# Reading the interface between a minibinder and PatD

The binder covers a helical surface of heterocyst frequency control protein PatD from *Cylindrospermopsis raciborskii*. Leucine, methionine and phenylalanine side chains form a nonpolar patch there, bordered by positively charged arginine and lysine residues.

Target sequence: MSFKYQKYQELKTLVELLLSDVNKAHVYDPTWKSLLGEISGFFAREIAVFTDLESRQQSYQTEISKQIRLLELDMMFLQSAKQTLTIKSRLESIQQRAEILIRYCQNILEISY

Starting minibinder, 86 residues: SRAELERIVFEALMVRLEARGAVSSGAIERIFLGEPRPAERELLAIVRRAAARGEREGLSDEEAVRLAEREARRFTPGRPELLRNN

Predicted starting complex, target first:
């Protein structure tokens, strides 16, 4: 329980770093793809390996995985975007998904303690 | 690798189709999440065929993307189901 708490806190911290960077930006920054890769890798190595989870914890793990994948798709579109309105729309989508991820991490942390 | 080429072709094709208004963001999300509707499955098949040919014939990434785009241009007109977000 304490060990899993640390992993969700660390994931939350990484996503907060991404959100902070994106909130300040007007254009794509290549370091965001690296940070998202770190988020995805951390989740896969440290969180997704726990398969004997309580039903609620399993549901959050599944939803977190889905949101990370959709962030990857948003990053792909942002990286290729050329029009100002498209760039703004993708930045807003990334912000919203990061906020959802942070909320999911917080909810798990609150359930676990 | 075949999987890497498929990813490259998928990303390039979807960006181009979405920019032209031929495919909605929702349709692309369903393909990406593994939940394609019938017409979206056909787009995925186009990507896979282009990647397979590209690997078989030693095509560059750009050449494989152009193959996929050519086939998609013939497929996407007149398919409003590709434009639905829901």
């Amino acid at each position: 329980m304490s060990f899993k708490y640390q992993k969700y806190q660390e994931l939350k911290t990484l996503v907060e770093l991404l959100l902070s960077d994106v909130n300040k930006a007007h254009v794509y920054d290549p370091t965001w793809k690296s940070l998202l890769g770190e988020i995805s890798g951390f989740f896969a190595r440290e969180i997704a390996v726990f398969t004997d989870l309580e039903s609620r914890q399993q549901s959050y793990q599944t939803e977190i995985s889905k949101q990370i994948r959709l962030l990857e798709l948003d990053m792909m579109f942002l990286q290729s975007a050329k029009q100002t309105l498209t760039i703004k729309s993708r930045l807003e989508s990334i912000q919203q998904r990061a906020e959802i991820l942070i909320r999911y991490c917080q909810n798990i942390l609150e359930i676990s303690y | 690798s075949r999987a890497e080429l498929e990813r490259i072709v998928f990303e390039a094709l979807m960006v181009r189709l979405e920019a032209r208004g031929a495919v909605s963001s929702g349709a692309i999300e369903r393909i990406f999440l593994g939940e394609p509707r019938p017409a979206e499955r056909e787009l995925l098949a186009i990507v896979r065929r282009a990647a397979a040919r590209g690997e078989r014939e030693g095509l560059s990434d750009e050449e494989a993307v152009r193959l996929a785009e050519r086939e998609a241009r013939r497929f996407t007109p007149g398919r409003p189901e590709l434009l639905r977000n829901n």

All structures and effects described here come from computer predictions, not from measurement.

At the start, binder helix 1 lies against target M76, F77, S80 and R90, while helix 2 meets K66, R69, L70, L73, F77 and R97. Every edit is to the binder. Each variant is built from, and compared with, the best design so far, called the parent.

## 1. What does F32W do on helix 2?

F32W is predicted to be strongly beneficial. Binder F32 rests against target R69 and L73, with a hydrogen bond from its backbone to R69. Tryptophan keeps these, reaches M76 and adds a hydrogen bond to the R69 backbone. Its larger ring and NH donor probably outweigh the contacts lost between binder V15 and target S80, and between binder E29 and target L73. This variant becomes the parent.

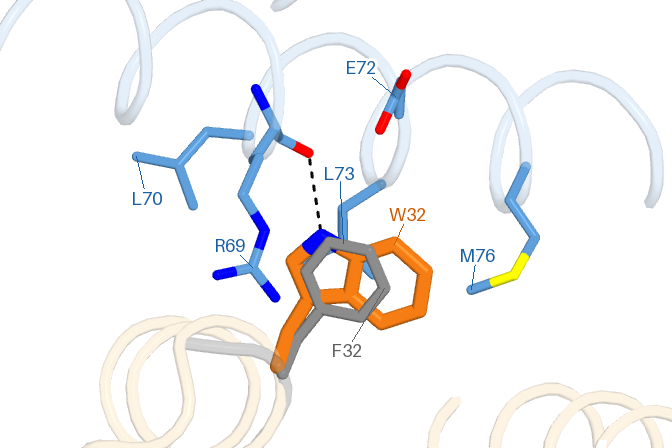
F32W near target R69, L73 and M76, with the old side chain gray, the new one orange and target residues blue. Dashes in these pictures mark polar contacts in a single prediction; a bond that most other predictions lack is treated as absent in the text.

## 2. How does V15N fare on helix 1?

The edit is predicted to be neutral. Asparagine keeps valine's contact with target F77 and adds a hydrogen bond to R90, while binder R7 comes to touch target M76. The new bond may only repay the cost of taking a polar group out of water. The parent keeps V15.

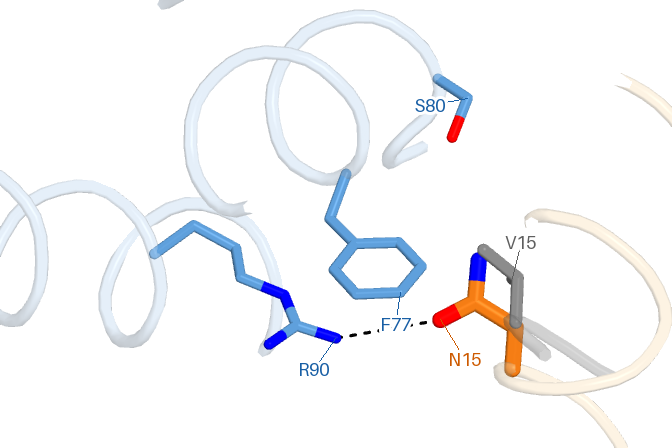
V15N beside target F77, S80 and R90.

## 3. What happens when E11D shortens an acidic side chain?

Affinity is expected to fall sharply. In the parent, E11 on helix 1 lies across target M76 and F77 and hydrogen-bonds to S80. Aspartate has the same charge but retains only the M76 contact, apparently lacking the reach for the others. The edit is dropped.

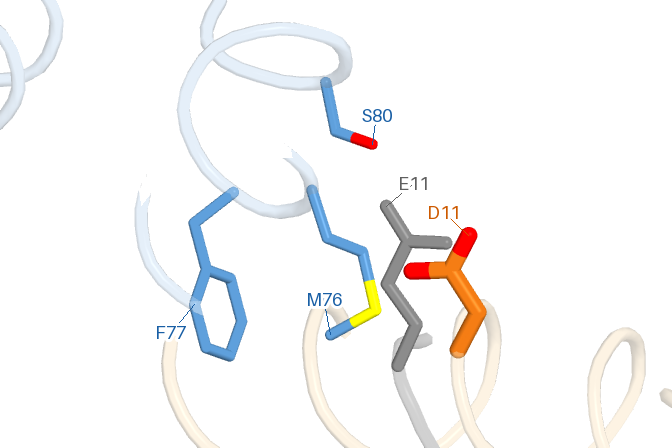
E11D with target M76, F77 and S80.

## 4. What about E11L at the same position?

E11L is predicted to be harmful. Leucine still touches target M76 and F77 but cannot hydrogen-bond to S80. Elsewhere, binder F10 loses target M76, and binder loop residue E35 gains a salt bridge to target K66. Leucine's packing seems too little to make up for the losses, and the parent stands.

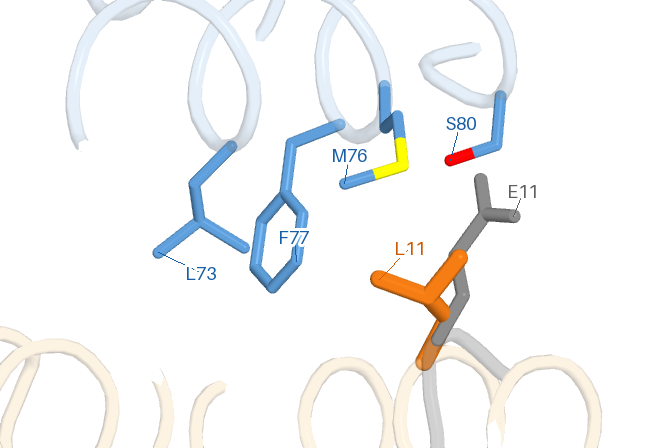
E11L among target L73, M76, F77 and S80.

## 5. How do W32I and L33W act together?

The pair is predicted to be highly deleterious. In the parent, W32 meets target R69, L73 and M76, and its helix 2 neighbor L33 meets K66, R69 and L70. The variant cannot be placed reliably on the target, so its contacts are unknown and neither edit can be singled out. Both are discarded.

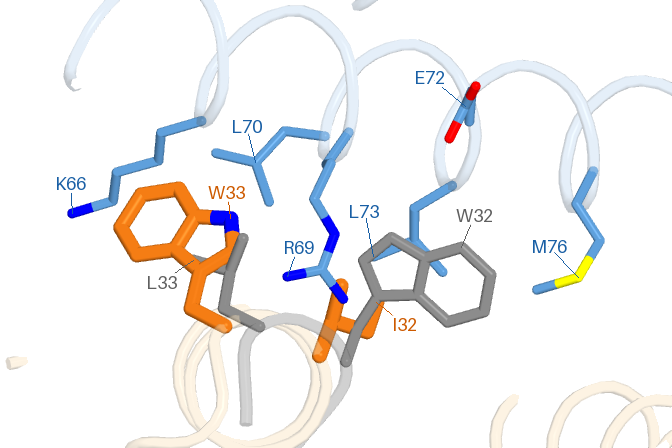
W32I and L33W laid onto the parent's pose, near target K66, R69, L70, L73 and M76.

## 6. What follows from E11V?

E11V is expected to enhance affinity. Valine keeps the contacts with target M76 and F77 and gives up the S80 hydrogen bond. Binder L33 gains a backbone hydrogen bond to target R69, binder E35 pairs with target K66, and binder F10 leaves target M76.

Leucine makes much the same trade with the opposite result, so nonpolar character alone is not the explanation. Valine's compact, branched shape may simply fit better. The parent now carries F32W and E11V.

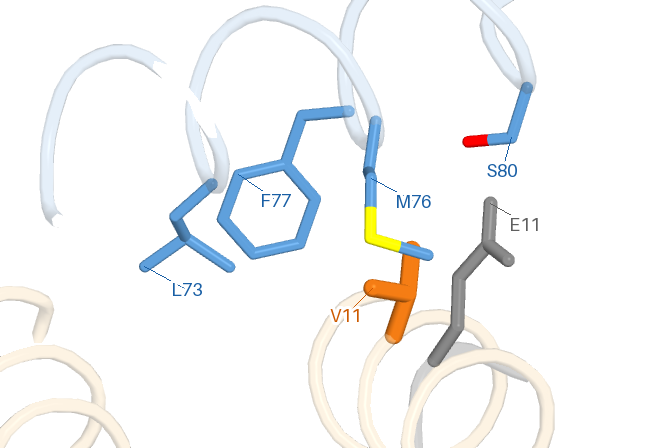
E11V facing target L73, M76, F77 and S80.

## 7. What is the effect of F10Y with M14F?

Together these helix 1 edits are predicted to be very harmful. Tyrosine retains phenylalanine's contact with target L73, but the new ring at position 14 only grazes target F77, where methionine sat snugly. A rigid ring may adapt less well than a flexible chain, or the tyrosine hydroxyl may be poorly placed. The variant cannot separate these possibilities and is set aside.

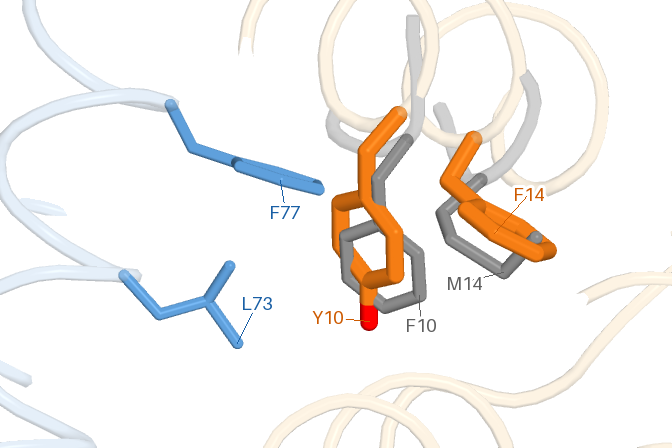
F10Y and M14F with target L73 and F77.

## 8. How does the interface respond to L33F?

L33F is expected to reduce affinity greatly. Phenylalanine touches target K66, R69 and L70 just as leucine does, but the backbone hydrogen bond to R69 disappears, as does the salt bridge from binder E35 to target K66. The bulkier ring may displace the end of helix 2 and the adjoining loop. L33 stays.

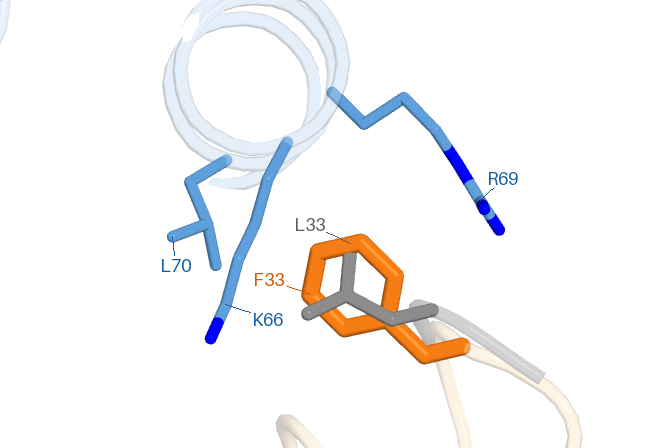
L33F against target K66, R69 and L70.

## 9. What happens when R7G removes a side chain?

The edit is predicted to be harmless, though it brings no gain. R7 on helix 1 leans on target M76, which glycine hardly reaches. Binder W32 gains packing against target R69, while binder L33 loses its backbone hydrogen bond there. The arginine appears to contribute little overall, and the parent is unchanged.

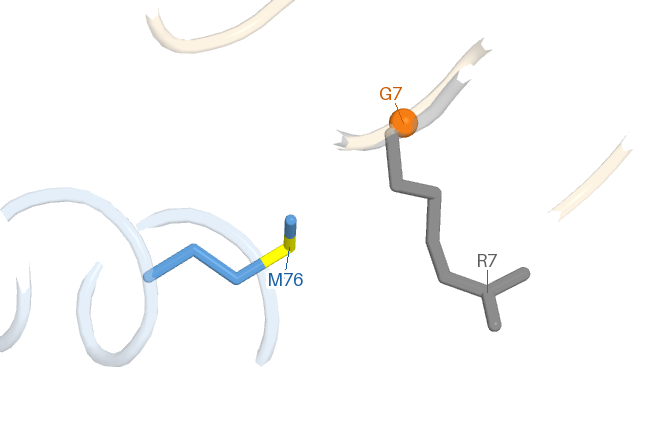
R7G next to target M76.

## 10. How does W32V compare with the parent?

W32V is predicted to be strongly deleterious. In this parent, tryptophan spans target E72, L73 and M76 and hydrogen-bonds with R69. Valine touches only R69 and L73 and loses the hydrogen bonding. A small aliphatic group probably cannot fill the space a broad ring covers, so W32 remains.

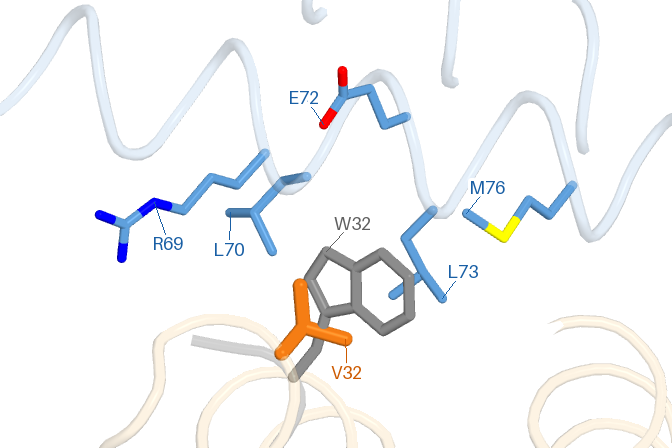
W32V with target R69, E72, L73 and M76.

## 11. What does R7M bring?

A large drop in affinity is predicted. Methionine contacts target M76, as arginine does. Binder W32 gains packing against target R69, but the hydrogen bond from binder L33 to R69 and the salt bridge from binder E35 to target K66 are both lost. These changes lie far from the edit, and the local contact does not explain the result. The edit is not kept.

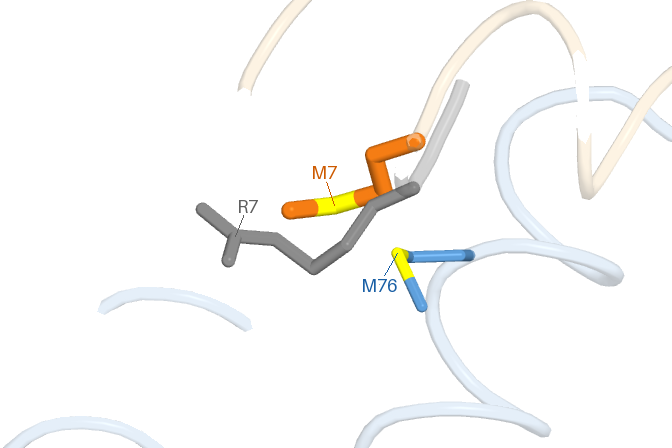
R7M alongside target M76.

## 12. What comes of combining R7F and D61E?

The combination is predicted to be very harmful. Phenylalanine takes over arginine's contact with target M76, while position 61, on helix 4, has no lasting contact with the target before or after. The shifts around target R69 match those in the neutral R7G variant, so they hardly account for the drop. Location makes R7F the likelier cause, but this variant does not isolate it. Neither edit goes forward.

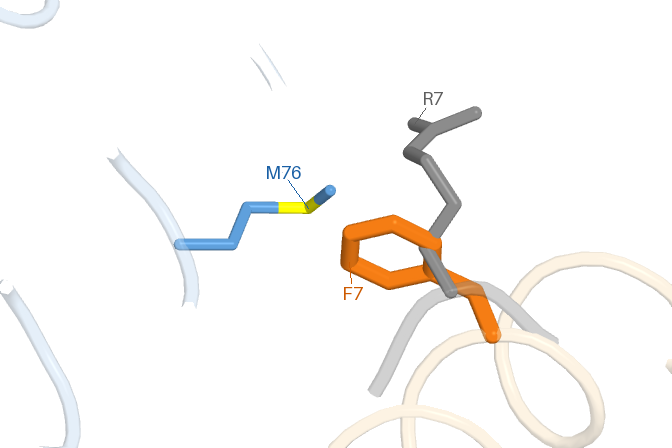
R7F near target M76.

## 13. How does M14V affect the design?

M14V is predicted to be neutral. Like methionine, valine sits against target F77, although binder I28 loses its own contact with that ring. A smaller nonpolar side chain seems adequate here. With no clear advantage to the edit, the parent retains M14.

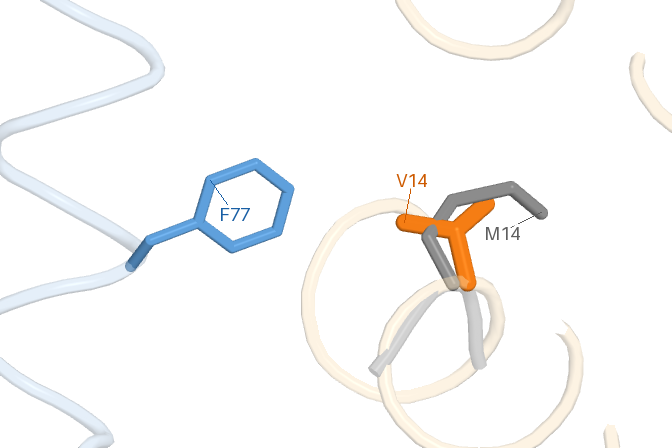
M14V beside target F77.

## 14. What happens when E29V removes a charge?

E29V is expected to reduce affinity. E29 on helix 2 touches target L70 and forms a salt bridge with R97, and valine preserves only the L70 contact. The hydrogen bond from binder L33 to target R69 and the salt bridge from binder E35 to target K66 also go. This positive rim plausibly favors an acidic partner, and E29 stays.

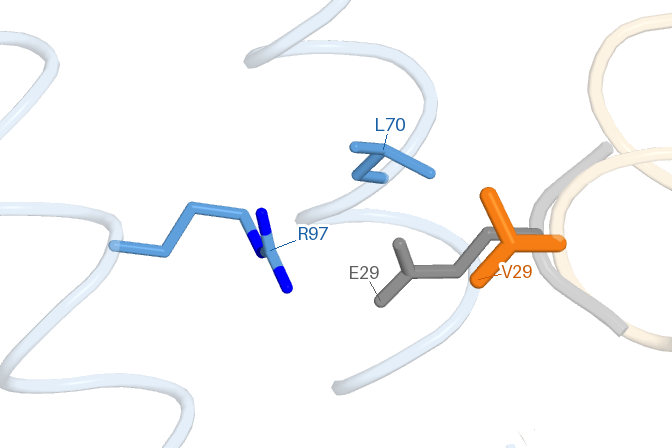
E29V with target L70 and R97.

## 15. What does exchanging rings in F10H do?

The exchange is predicted to be highly deleterious. Phenylalanine rests on target L73, whereas histidine makes no consistent target contact. Binder L33 also loses its backbone hydrogen bond to target R69. A smaller, more polar ring is probably a poor partner for leucine, and the parent keeps F10.

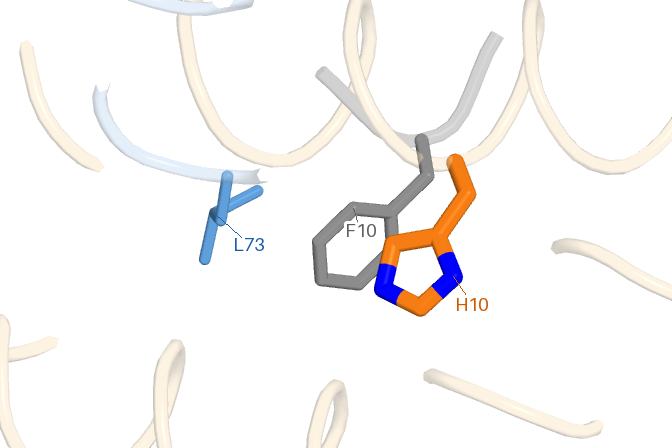
F10H next to target L73.

## 16. How do R7Q and V15G fare as a pair?

The pair is predicted to be helpful. Glutamine maintains arginine's contact with target M76. Glycine gives up valine's packing against target F77 and only brushes F77 and R90, while binder L33 loses its backbone hydrogen bond to target R69. These contacts do not explain the gain, and neither edit is tested alone. Both join F32W and E11V in the parent.

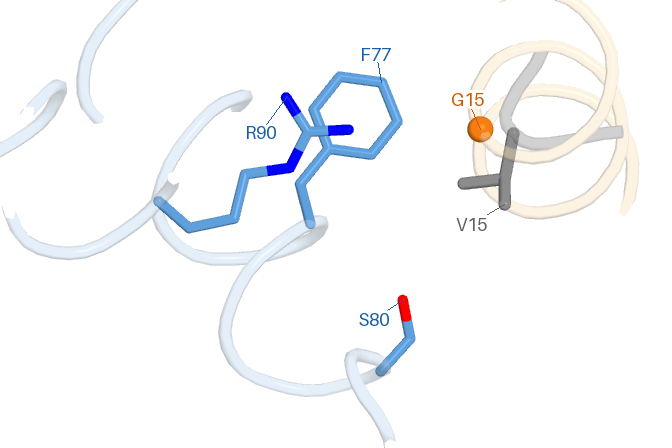
V15G near target F77, S80 and R90.

## 17. What is the result of W32Y?

W32Y is predicted to be neutral. Tyrosine covers the same target residues as tryptophan, R69, L73 and M76, and keeps the hydrogen bond from its own backbone to R69. The bond to the R69 backbone is lost at little apparent cost. This suggests that reaching M76, which the original phenylalanine does not do, matters more than that bond. The parent stays with W32.

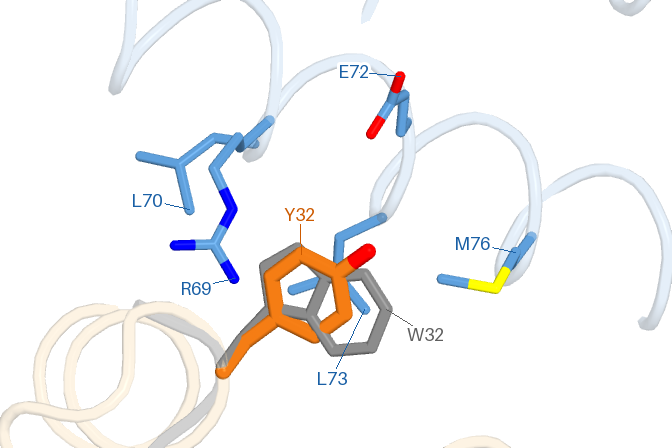
W32Y among target R69, L73 and M76.

## 18. What does Q7F do?

Q7F is expected to reduce affinity substantially. Both side chains contact target M76, but with phenylalanine here, binder F10 loses target L73. Methionine and phenylalanine at position 7 appear only in variants that fare badly, whereas arginine, glutamine and glycine are tolerated. Nonpolar bulk may therefore disturb how helix 1 sits. Q7 is retained.

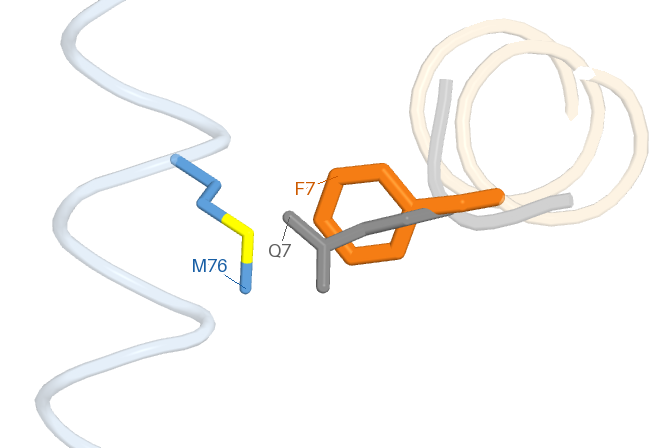
Q7F against target M76.

## 19. How does F10I turn out?

F10I is predicted to be harmful. Isoleucine fails to hold phenylalanine's contact with target L73, and binder M14 loses target F77. Taken with F10H, this suggests that position 10 needs both reach and a nonpolar surface. The parent is unchanged.

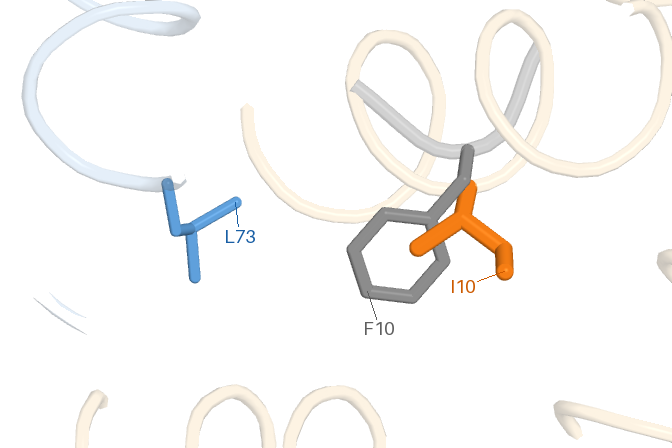
F10I beside target L73.

## The resulting design

The best design overall is variant 16, which carries R7Q, E11V, V15G and F32W. It is predicted to bind far better than the start, and its interface is modelled with confidence.

Final sequence: SRAELEQIVFVALMGRLEARGAVSSGAIERIWLGEPRPAERELLAIVRRAAARGEREGLSDEEAVRLAEREARRFTPGRPELLRNN

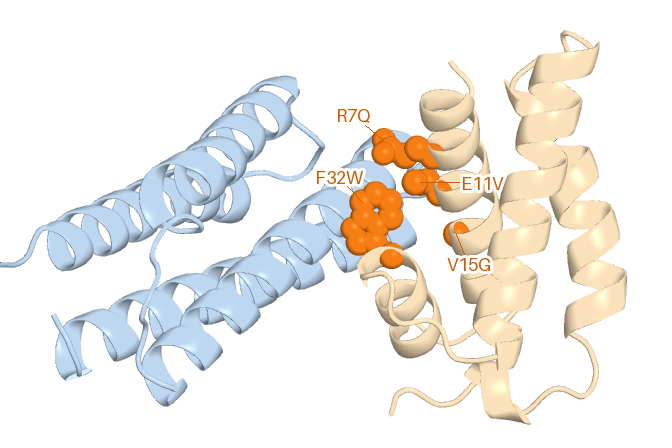
The whole final complex, with the target pale blue, the binder pale orange and side chains that differ from the start as orange spheres.

## What PatD wants from a binder

On binder helix 2, the predictions favor tryptophan or tyrosine at position 32, spanning target R69, L73 and M76. Next door, leucine suits position 33 much better than phenylalanine. On helix 1, they favor phenylalanine at position 10 against target L73, and compact valine at position 11 against target M76 and F77. Position 14 can cover F77 with either methionine or valine.

Around this nonpolar core, the predictions favor keeping binder E29 opposite target R97. Binder E18 and E35 pair with target R90 and K66, respectively, and binder I28 touches target F77, though no variant tests these positions. Glutamine at 7 and glycine at 15 are favored as a pair.

The predictions argue against large nonpolar side chains at binder position 7, histidine or isoleucine at 10, aspartate or leucine at 11, and valine at 29 or 32. Even on this largely nonpolar surface, they favor a close match of size and shape over simply adding hydrophobic bulk.